The target is transcription elongation factor GreA.

Target sequence: MAEKTYPMTLEEKEKLEKELEELKLVRRPEVVERIKIARSYGDLSENSEYEAAKDEQAFVEGQISSLETKIRYAEIVNSDAVAQDEVAIGKTVTIQEIGEDEEEVYIIVGSAGADAFAGKVSNESPIGQALIGKKTGDTATIETPVGSYDVKILKVEKTA

Starting binder: MREELIEYIKNSGYPYLKEVLERFGDDPDAIKLMMMIVLQYSDEERDFQGKRLLEMMEEKEANQ

In silico complex, binder last:
């Protein structure tokens, strides 16, 4: 009944659309060809390579289905609708743990855009939940399963 | 929180994260990414993302 939506910026949606296009136009045909070639081999060779190709097909089709869902139910949000110094989806936030010298930079994204390797934290993550709504100069407590820590928000800026 | 993260990984069922910890536990980039993987992803996806991290750290090591 209630439909899940995926809040994201327009730029985030465009990236998802490019990823989907790559999967459909490049990855899917590659794996279909791999399966076709595997079927042309003998029984023992065909079985192992065929199974690997089928596993890759399932992975690619799963990614396509996931991206189609996120794009279909995308809810475009405008980071300009909040104060410039307020943390929200579409902002890049610089924080510093209290008592530490090192600064950390996070890009605040919707749940569909989370990527630990790119520093993209979702609005649903512990970091996102602690920071969204705060402003430059505020202190926040980030609570996680492995502990909690206090940070100071040093800078909030619109993500380019 | 490094020590708490290390204990969590050691007691987990995530073989790739355990291998990253064993081989690259002194690298602060590896520690940071392991924490982010734990915080961002579900139980099932953590092992997959751990494999991504292991491959990344192996490439970094090979280029040094």
């Amino acid at each position: 009944m209630a439909e899940k939506t995926y809040p994201m910026t327009l730029e985030e949606k465009e990236k998802l659309e490019k990823e989907l296009e790559e999967l459909k136009l490049v990855r899917r045909p590659e794996v279909v060809e791999r399966i076709k070639i595997a079927r042309s081999y003998g029984d023992l060779s065909e079985n192992s390579e065929y199974e690997a190709a089928k596993d890759e097909q399932a992975f690619v089709e799963g990614q396509i289905s996931s991206l189609e869902t996120k794009i279909r139910y995308a809810e475009i949000v405008n980071s300009d609708a909040v104060a410039q110094d307020e943390v929200a989806i579409g902002k890049t936030v610089t924080i510093q743990e209290i008592g530490e010298d090192e600064e950390e930079v996070y890009i605040i994204v919707g749940s569909a855009g989370a990527d630990a390797f790119a520093g993209k934290v979702s609005n649903e993550s512990p970091i996102g939940q602690a920071l969204i709504g705060k402003k430059t100069g505020d202190t926040a407590t980030i609570e996680t399963p492995v502990g909690s820590y206090d940070v100071k928000i040093l800078k909030v800026e619109k993500t380019a | 929180m490094r020590e708490e993260l290390i204990e969590y990984i050691k007691n987990s069922g995530y073989p790739y994260l355990k291998e990253v910890l064993e081989r690259f536990g002194d690298d602060p980039d590896a520690i940071k990414l392991m924490m982010m993987i734990v915080l961002q992803y579900s139980d099932e996806e953590r092992d997959f993302q751990g494999k991504r991290l292991l491959e990344m750290m192996e490439e970094k090591e090979a280029n040094q």

Every structure and outcome here was predicted by computation, and none was measured.

The first mutant combined Asp26Asn, Glu45Asp and Lys51Arg, and in the predictions it appeared neutral for binding. Binder positions 26 and 45 had no stable contact with GreA before or after. Arg51, unlike the lysine, formed a salt bridge with the target's Glu56 and leaned on its Phe59. The new contacts brought no clear benefit, so the starting design remained the reference, the best design so far.

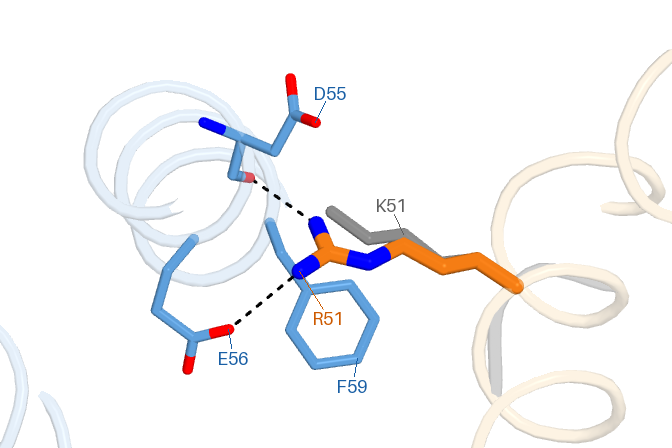
Lys51Arg near target Asp55, Glu56 and Phe59, with the old binder laid onto the new pose, the old side chain gray, the new one orange and target residues blue. The close-ups each come from a single predicted structure, whose polar contacts are dashed; the description keeps to bonds found in a majority of the models.

Glu45Asp alone, scored against the target, gave essentially no change in predicted affinity. This time the shorter acid paired with the target's Lys70, and the binder's Lys51 settled against target Phe59. Surface salt bridges often barely repay the cost of displacing water, which may explain the result. The swap was not kept.

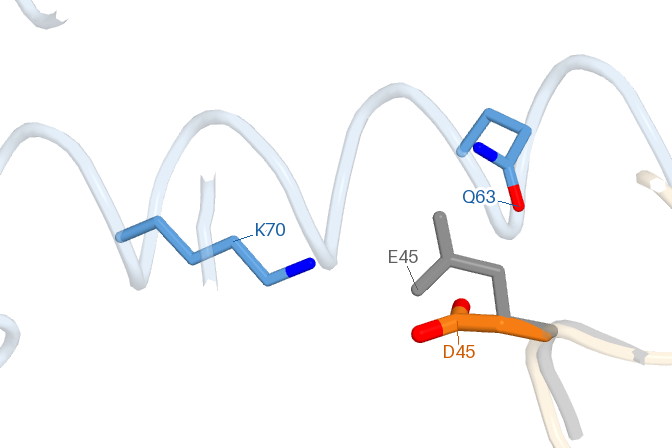
Glu45Asp beside target Gln63 and Lys70, with the old binder laid onto the new pose.

Applied to the reference, Gln40Met with Glu45Asp strongly favored predicted binding. Gln40, in the binder's third helix, had hydrogen-bonded to the backbone of target Lys120. Methionine instead nestled among GreA's Tyr106, Ala116, Gly119 and Val121. The pose shifted, and backbone hydrogen bonds joined binder Met40 to target Ser122 and binder Leu39 to target Ile127. The binder's Leu5 also reached target Val146, while Asp45 again paired with target Lys70.

Since Glu45Asp alone had been neutral, the gain probably came from giving a largely nonpolar pocket a flexible, nonpolar side chain. Both swaps were carried into the new reference.

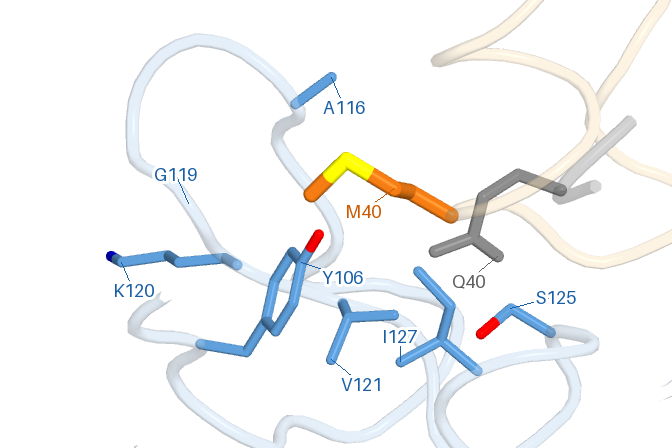
Gln40Met among target Tyr106, Ala116, Gly119, Lys120 and Val121.

In the model, Tyr8Glu, Tyr41Glu and Glu44Gln together appeared to compromise binding severely. Binder Tyr8 had covered target Pro145 and Val146, but glutamate touched only the valine. Position 41 left GreA's Ala114 to Ala116 loop and hydrogen-bonded to its Ser122, close to the like charge of its Glu124. Position 44 traded a salt bridge with target Lys4 for a hydrogen bond to the backbone of target Gly62. Lost aromatic packing and charge repulsion could both have contributed.

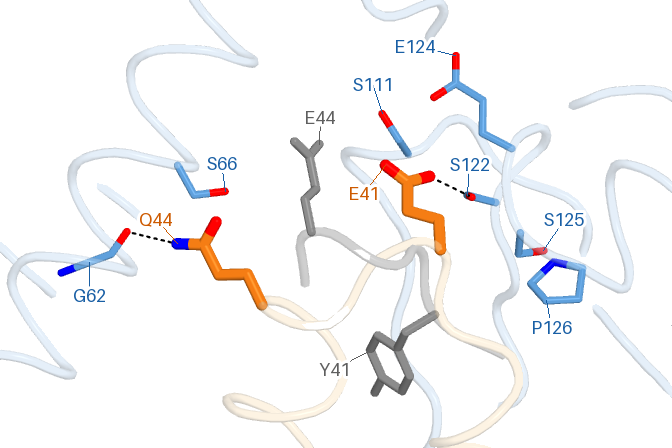
Tyr41Glu and Glu44Gln with target Gly62, Ser122 and Glu124.

The mutant carrying Glu4Gln, Leu5Arg and Glu44Asp showed a large loss in computed affinity. In the reference, Glu4 and Leu5 of the binder's first helix both rested on target Val146, and Glu44 paired with target Lys4. The mutant could not be placed reliably on GreA, so its contacts are unknown. A charged arginine would plausibly be a poor neighbor for that valine.

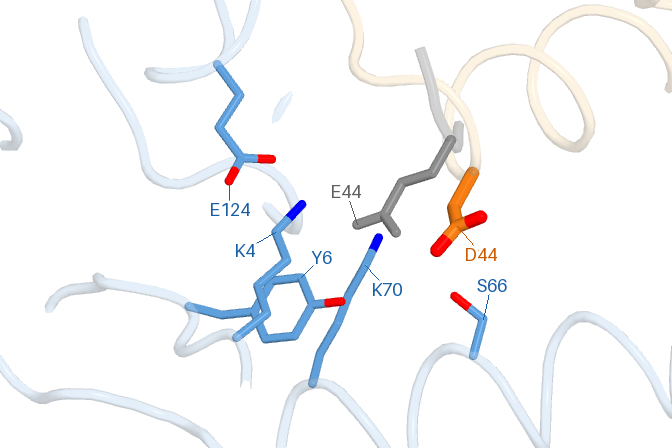
Glu44Asp near target Lys4, Tyr6 and Glu124, with the mutant laid onto the earlier design's pose.

Introducing Met40Leu, Glu44Phe and Met56Leu heavily disfavored modelled binding. These swaps put a branched side chain at the pocket position, removed the acid facing target Lys4 and replaced a methionine lying against target Phe117. No trustworthy pose emerged, and the three effects could not be separated.

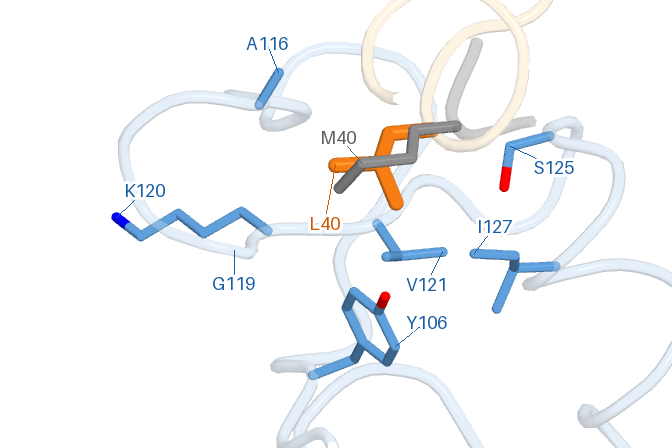
Met40Leu with target Tyr106, Ala116, Gly119 and Val121.

According to the predictions, Glu44Lys with Arg46Lys appeared to weaken binding greatly. Both sit in the binder's fourth helix, where Arg46 had only grazed target Pro126 and Pro145. Reversing the charge at 44 would turn attraction to target Lys4 into repulsion, making it the likelier cause, though the complex was too uncertain to confirm this.

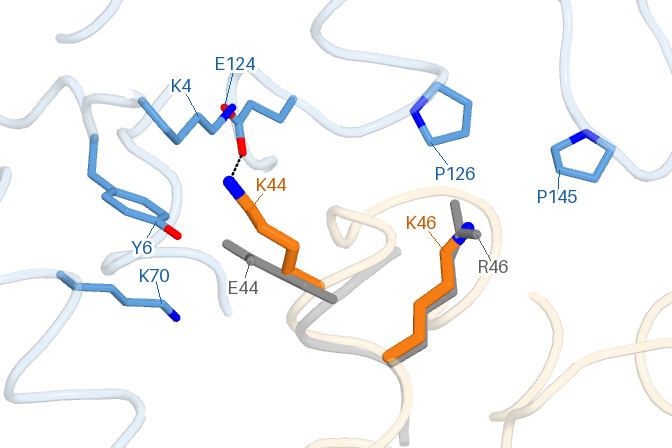
Glu44Lys and Arg46Lys with target Lys4, Glu124, Pro126 and Pro145.

Scored against GreA, the combination of Val38Met, Met40Gln and Met56Tyr gave a steep drop in predicted affinity. Binder positions 38 and 56 kept their respective target partners, Pro145 and Phe117. Gln40 hydrogen-bonded to target Ser122 and Ser125, but of methionine's four packing partners it retained only Val121. The pose moved, and binder Leu39 lost its backbone bond to target Ile127. This fits a pocket that prefers nonpolar filling to added polar bonds, although the other swaps may have mattered too.

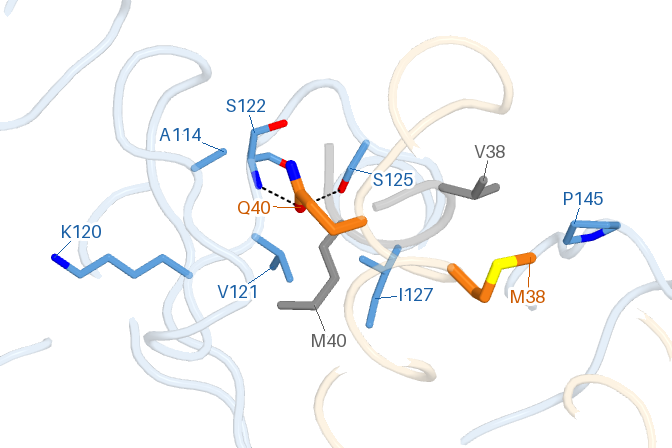
Met40Gln and Val38Met with target Val121, Ser122, Ser125 and Pro145.

Made on the same reference, Leu39Gln, Glu44Ser and Phe48Pro sharply disfavored predicted binding. Gln39 still lay against target Ile127 and Thr144, but brought a polar amide where leucine had offered hydrocarbon. Ser44 lost the salt bridge to target Lys4. Pro48 touched target Phe59 but no longer Gln63, and proline may also have strained the binder's fourth helix.

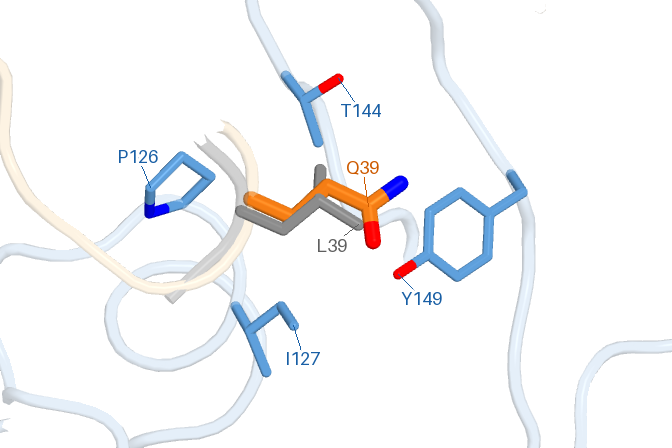
Leu39Gln beside target Pro126, Ile127, Thr144 and Tyr149.

In the calculations, Leu5Ala, Met35Ile and Leu39Met appeared to damage binding badly. Binder Leu5 and Met35 had both pressed on target Val146, and Leu39 on target Ile127 and Thr144. All the replacements were nonpolar, yet the mutant found no dependable placement, suggesting that size and shape matter here as well as greasiness.

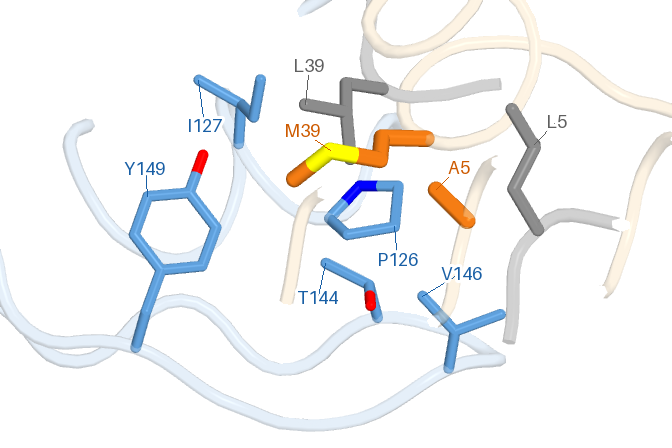
Leu39Met and Leu5Ala with target Ile127, Thr144 and Val146.

The single mutant Leu39Val showed a loss in predicted affinity. Valine still touched target Ile127 and Thr144, but this position's backbone hydrogen bonds to target Ser125 and Ile127 disappeared, as did the one between binder Met40 and target Ser122. The shorter, beta-branched side chain probably seated this end of the helix less well against GreA.

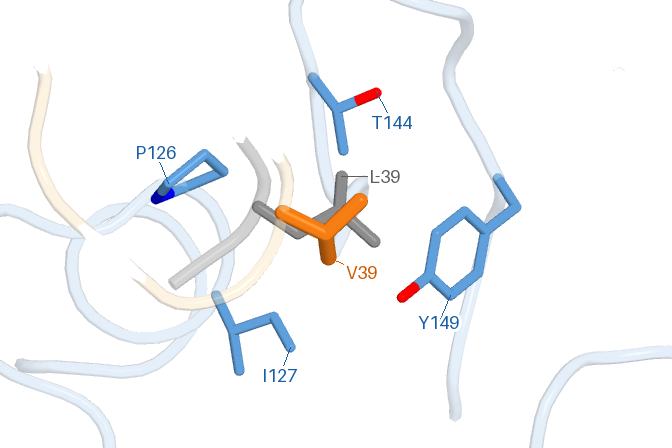
Leu39Val next to target Pro126, Ile127, Thr144 and Tyr149.

Applied alone to the reference, Leu5Ala strongly disfavored computed binding. Trimming the leucine that had touched target Val146 was enough to leave the binder without a convincing pose, so this swap could account for the earlier triple mutant that contained it. One contact hardly explains so large an effect, and Leu5 may also brace the binder's own fold.

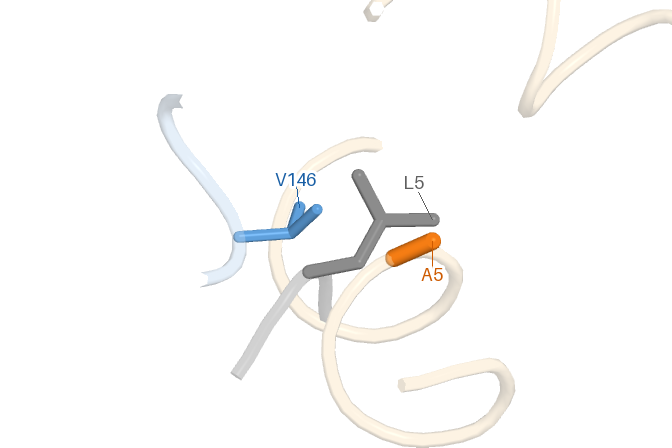
Leu5Ala and target Val146.

As modelled, Leu5Pro, Leu39Phe and Phe48Gly appeared to undermine binding severely. The original residues had met GreA at Val146, at Ile127 and Thr144, and at Phe59 and Gln63, respectively. The mutant's position was too uncertain to read new contacts. Proline and glycine both tend to destabilize helices, and phenylalanine may have been too bulky at 39.

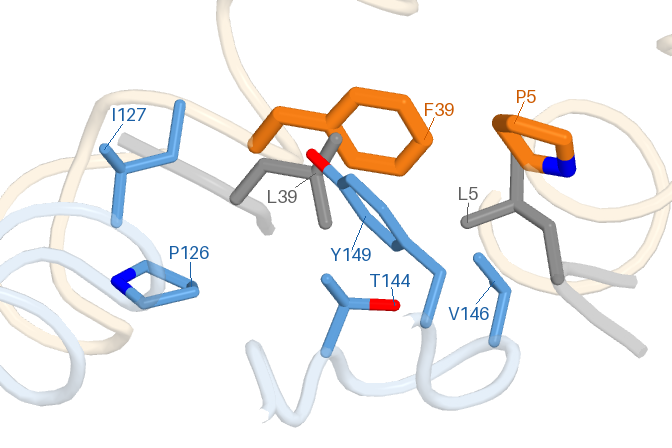
Leu39Phe and Leu5Pro with target Ile127, Thr144, Val146 and Tyr149.

Ser42Ala, scored against the target, gave a gain in predicted affinity. This residue, in the loop between the binder's third and fourth helices, lay against target Glu124 both before and after. The only new feature was binder Glu55 approaching the like-charged target Glu56, so the contacts do not explain the gain. Perhaps alanine avoided burying an unpaired hydroxyl. This mutant became the reference.

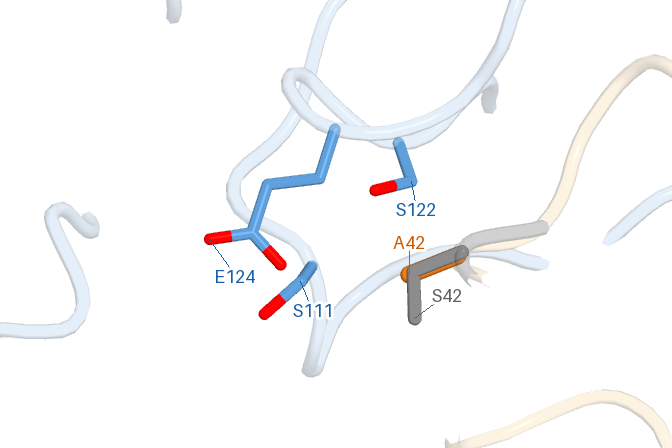
Ser42Ala near target Ser111, Ser122 and Glu124.

Added to that reference, Leu33Phe, Phe48Ile and Lys51Arg favored predicted binding. Phe33 offered an aromatic ring to target Phe117, which leucine had also touched. Ile48 kept target Phe59 but gave up Gln63. Arg51 also stayed against Phe59 and formed salt bridges with both Asp55 and Glu56 of GreA, where lysine had reached only Glu56. Arginine's broad charged group suits adjacent acids, but the same swap was in the neutral first mutant, so it cannot take the credit alone. All three were carried forward.

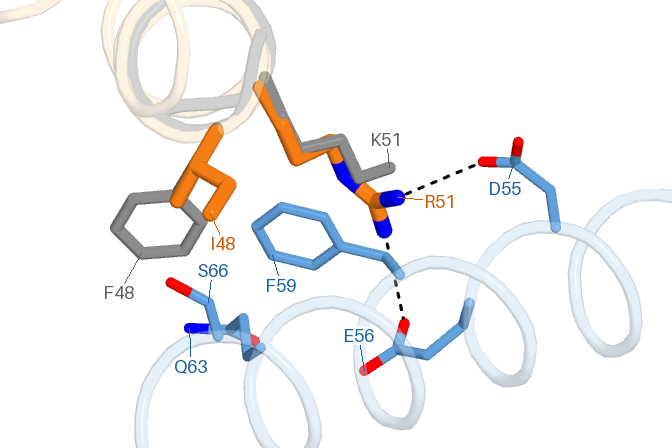
Lys51Arg and Phe48Ile with target Asp55, Glu56, Phe59 and Gln63.

In the predictions, Tyr8Val with Glu44Ile appeared to compromise binding greatly. Val8 still met target Pro145 and Val146, though with a smaller side chain. Glu44 had paired with target Lys4 and, in this reference, also hydrogen-bonded to target Tyr6, whereas isoleucine merely brushed that tyrosine. Binder Leu39 lost its bond to target Ser125 as well. The missing polar contacts are a plausible cause, but neither swap was tested alone.

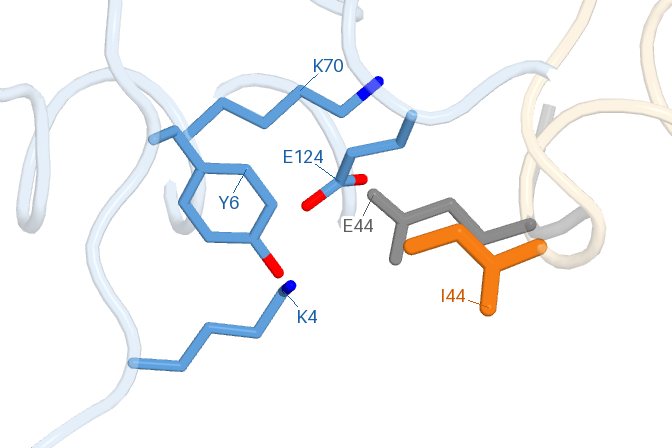
Glu44Ile with target Lys4, Tyr6, Lys70 and Glu124.

The best design overall therefore carried Leu33Phe, Gln40Met, Ser42Ala, Glu45Asp, Phe48Ile and Lys51Arg. It was predicted to bind far better than the start, with a confidently modelled interface.

Final binder: MREELIEYIKNSGYPYLKEVLERFGDDPDAIKFMMMIVLMYADEDRDIQGRRLLEMMEEKEANQ

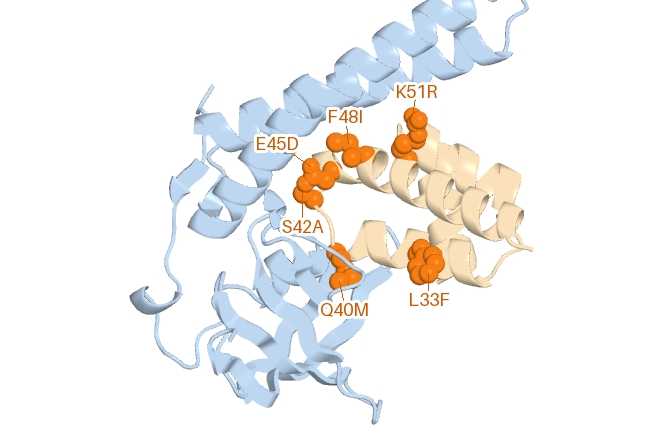
The final complex, with GreA pale blue, the binder pale orange and side chains that differ from the start as orange spheres.

Against GreA, the predictions favor a nonpolar center supported by backbone hydrogen bonds. Binder Met40 fills the pocket lined by target Tyr106, Ala116, Gly119 and Val121, while Leu39 sits against target Ile127 and Thr144. They also favor leucine over alanine at binder position 5, by target Val146, and alanine over serine at 42.

The evidence around that center is less direct, because most swaps came in groups. It supports tyrosines at binder positions 8 and 41, sizable nonpolar residues at 33 and 48 for target Phe117 and Phe59, and arginine at 51 for target Asp55 and Glu56. Glutamate at 44, facing target Lys4 and Tyr6, also looks worth keeping, since every mutant that replaced it was predicted to bind far worse. The predictions argue against polar side chains at 39 and 40, shortening either key leucine, and putting proline or glycine into the contacting helices.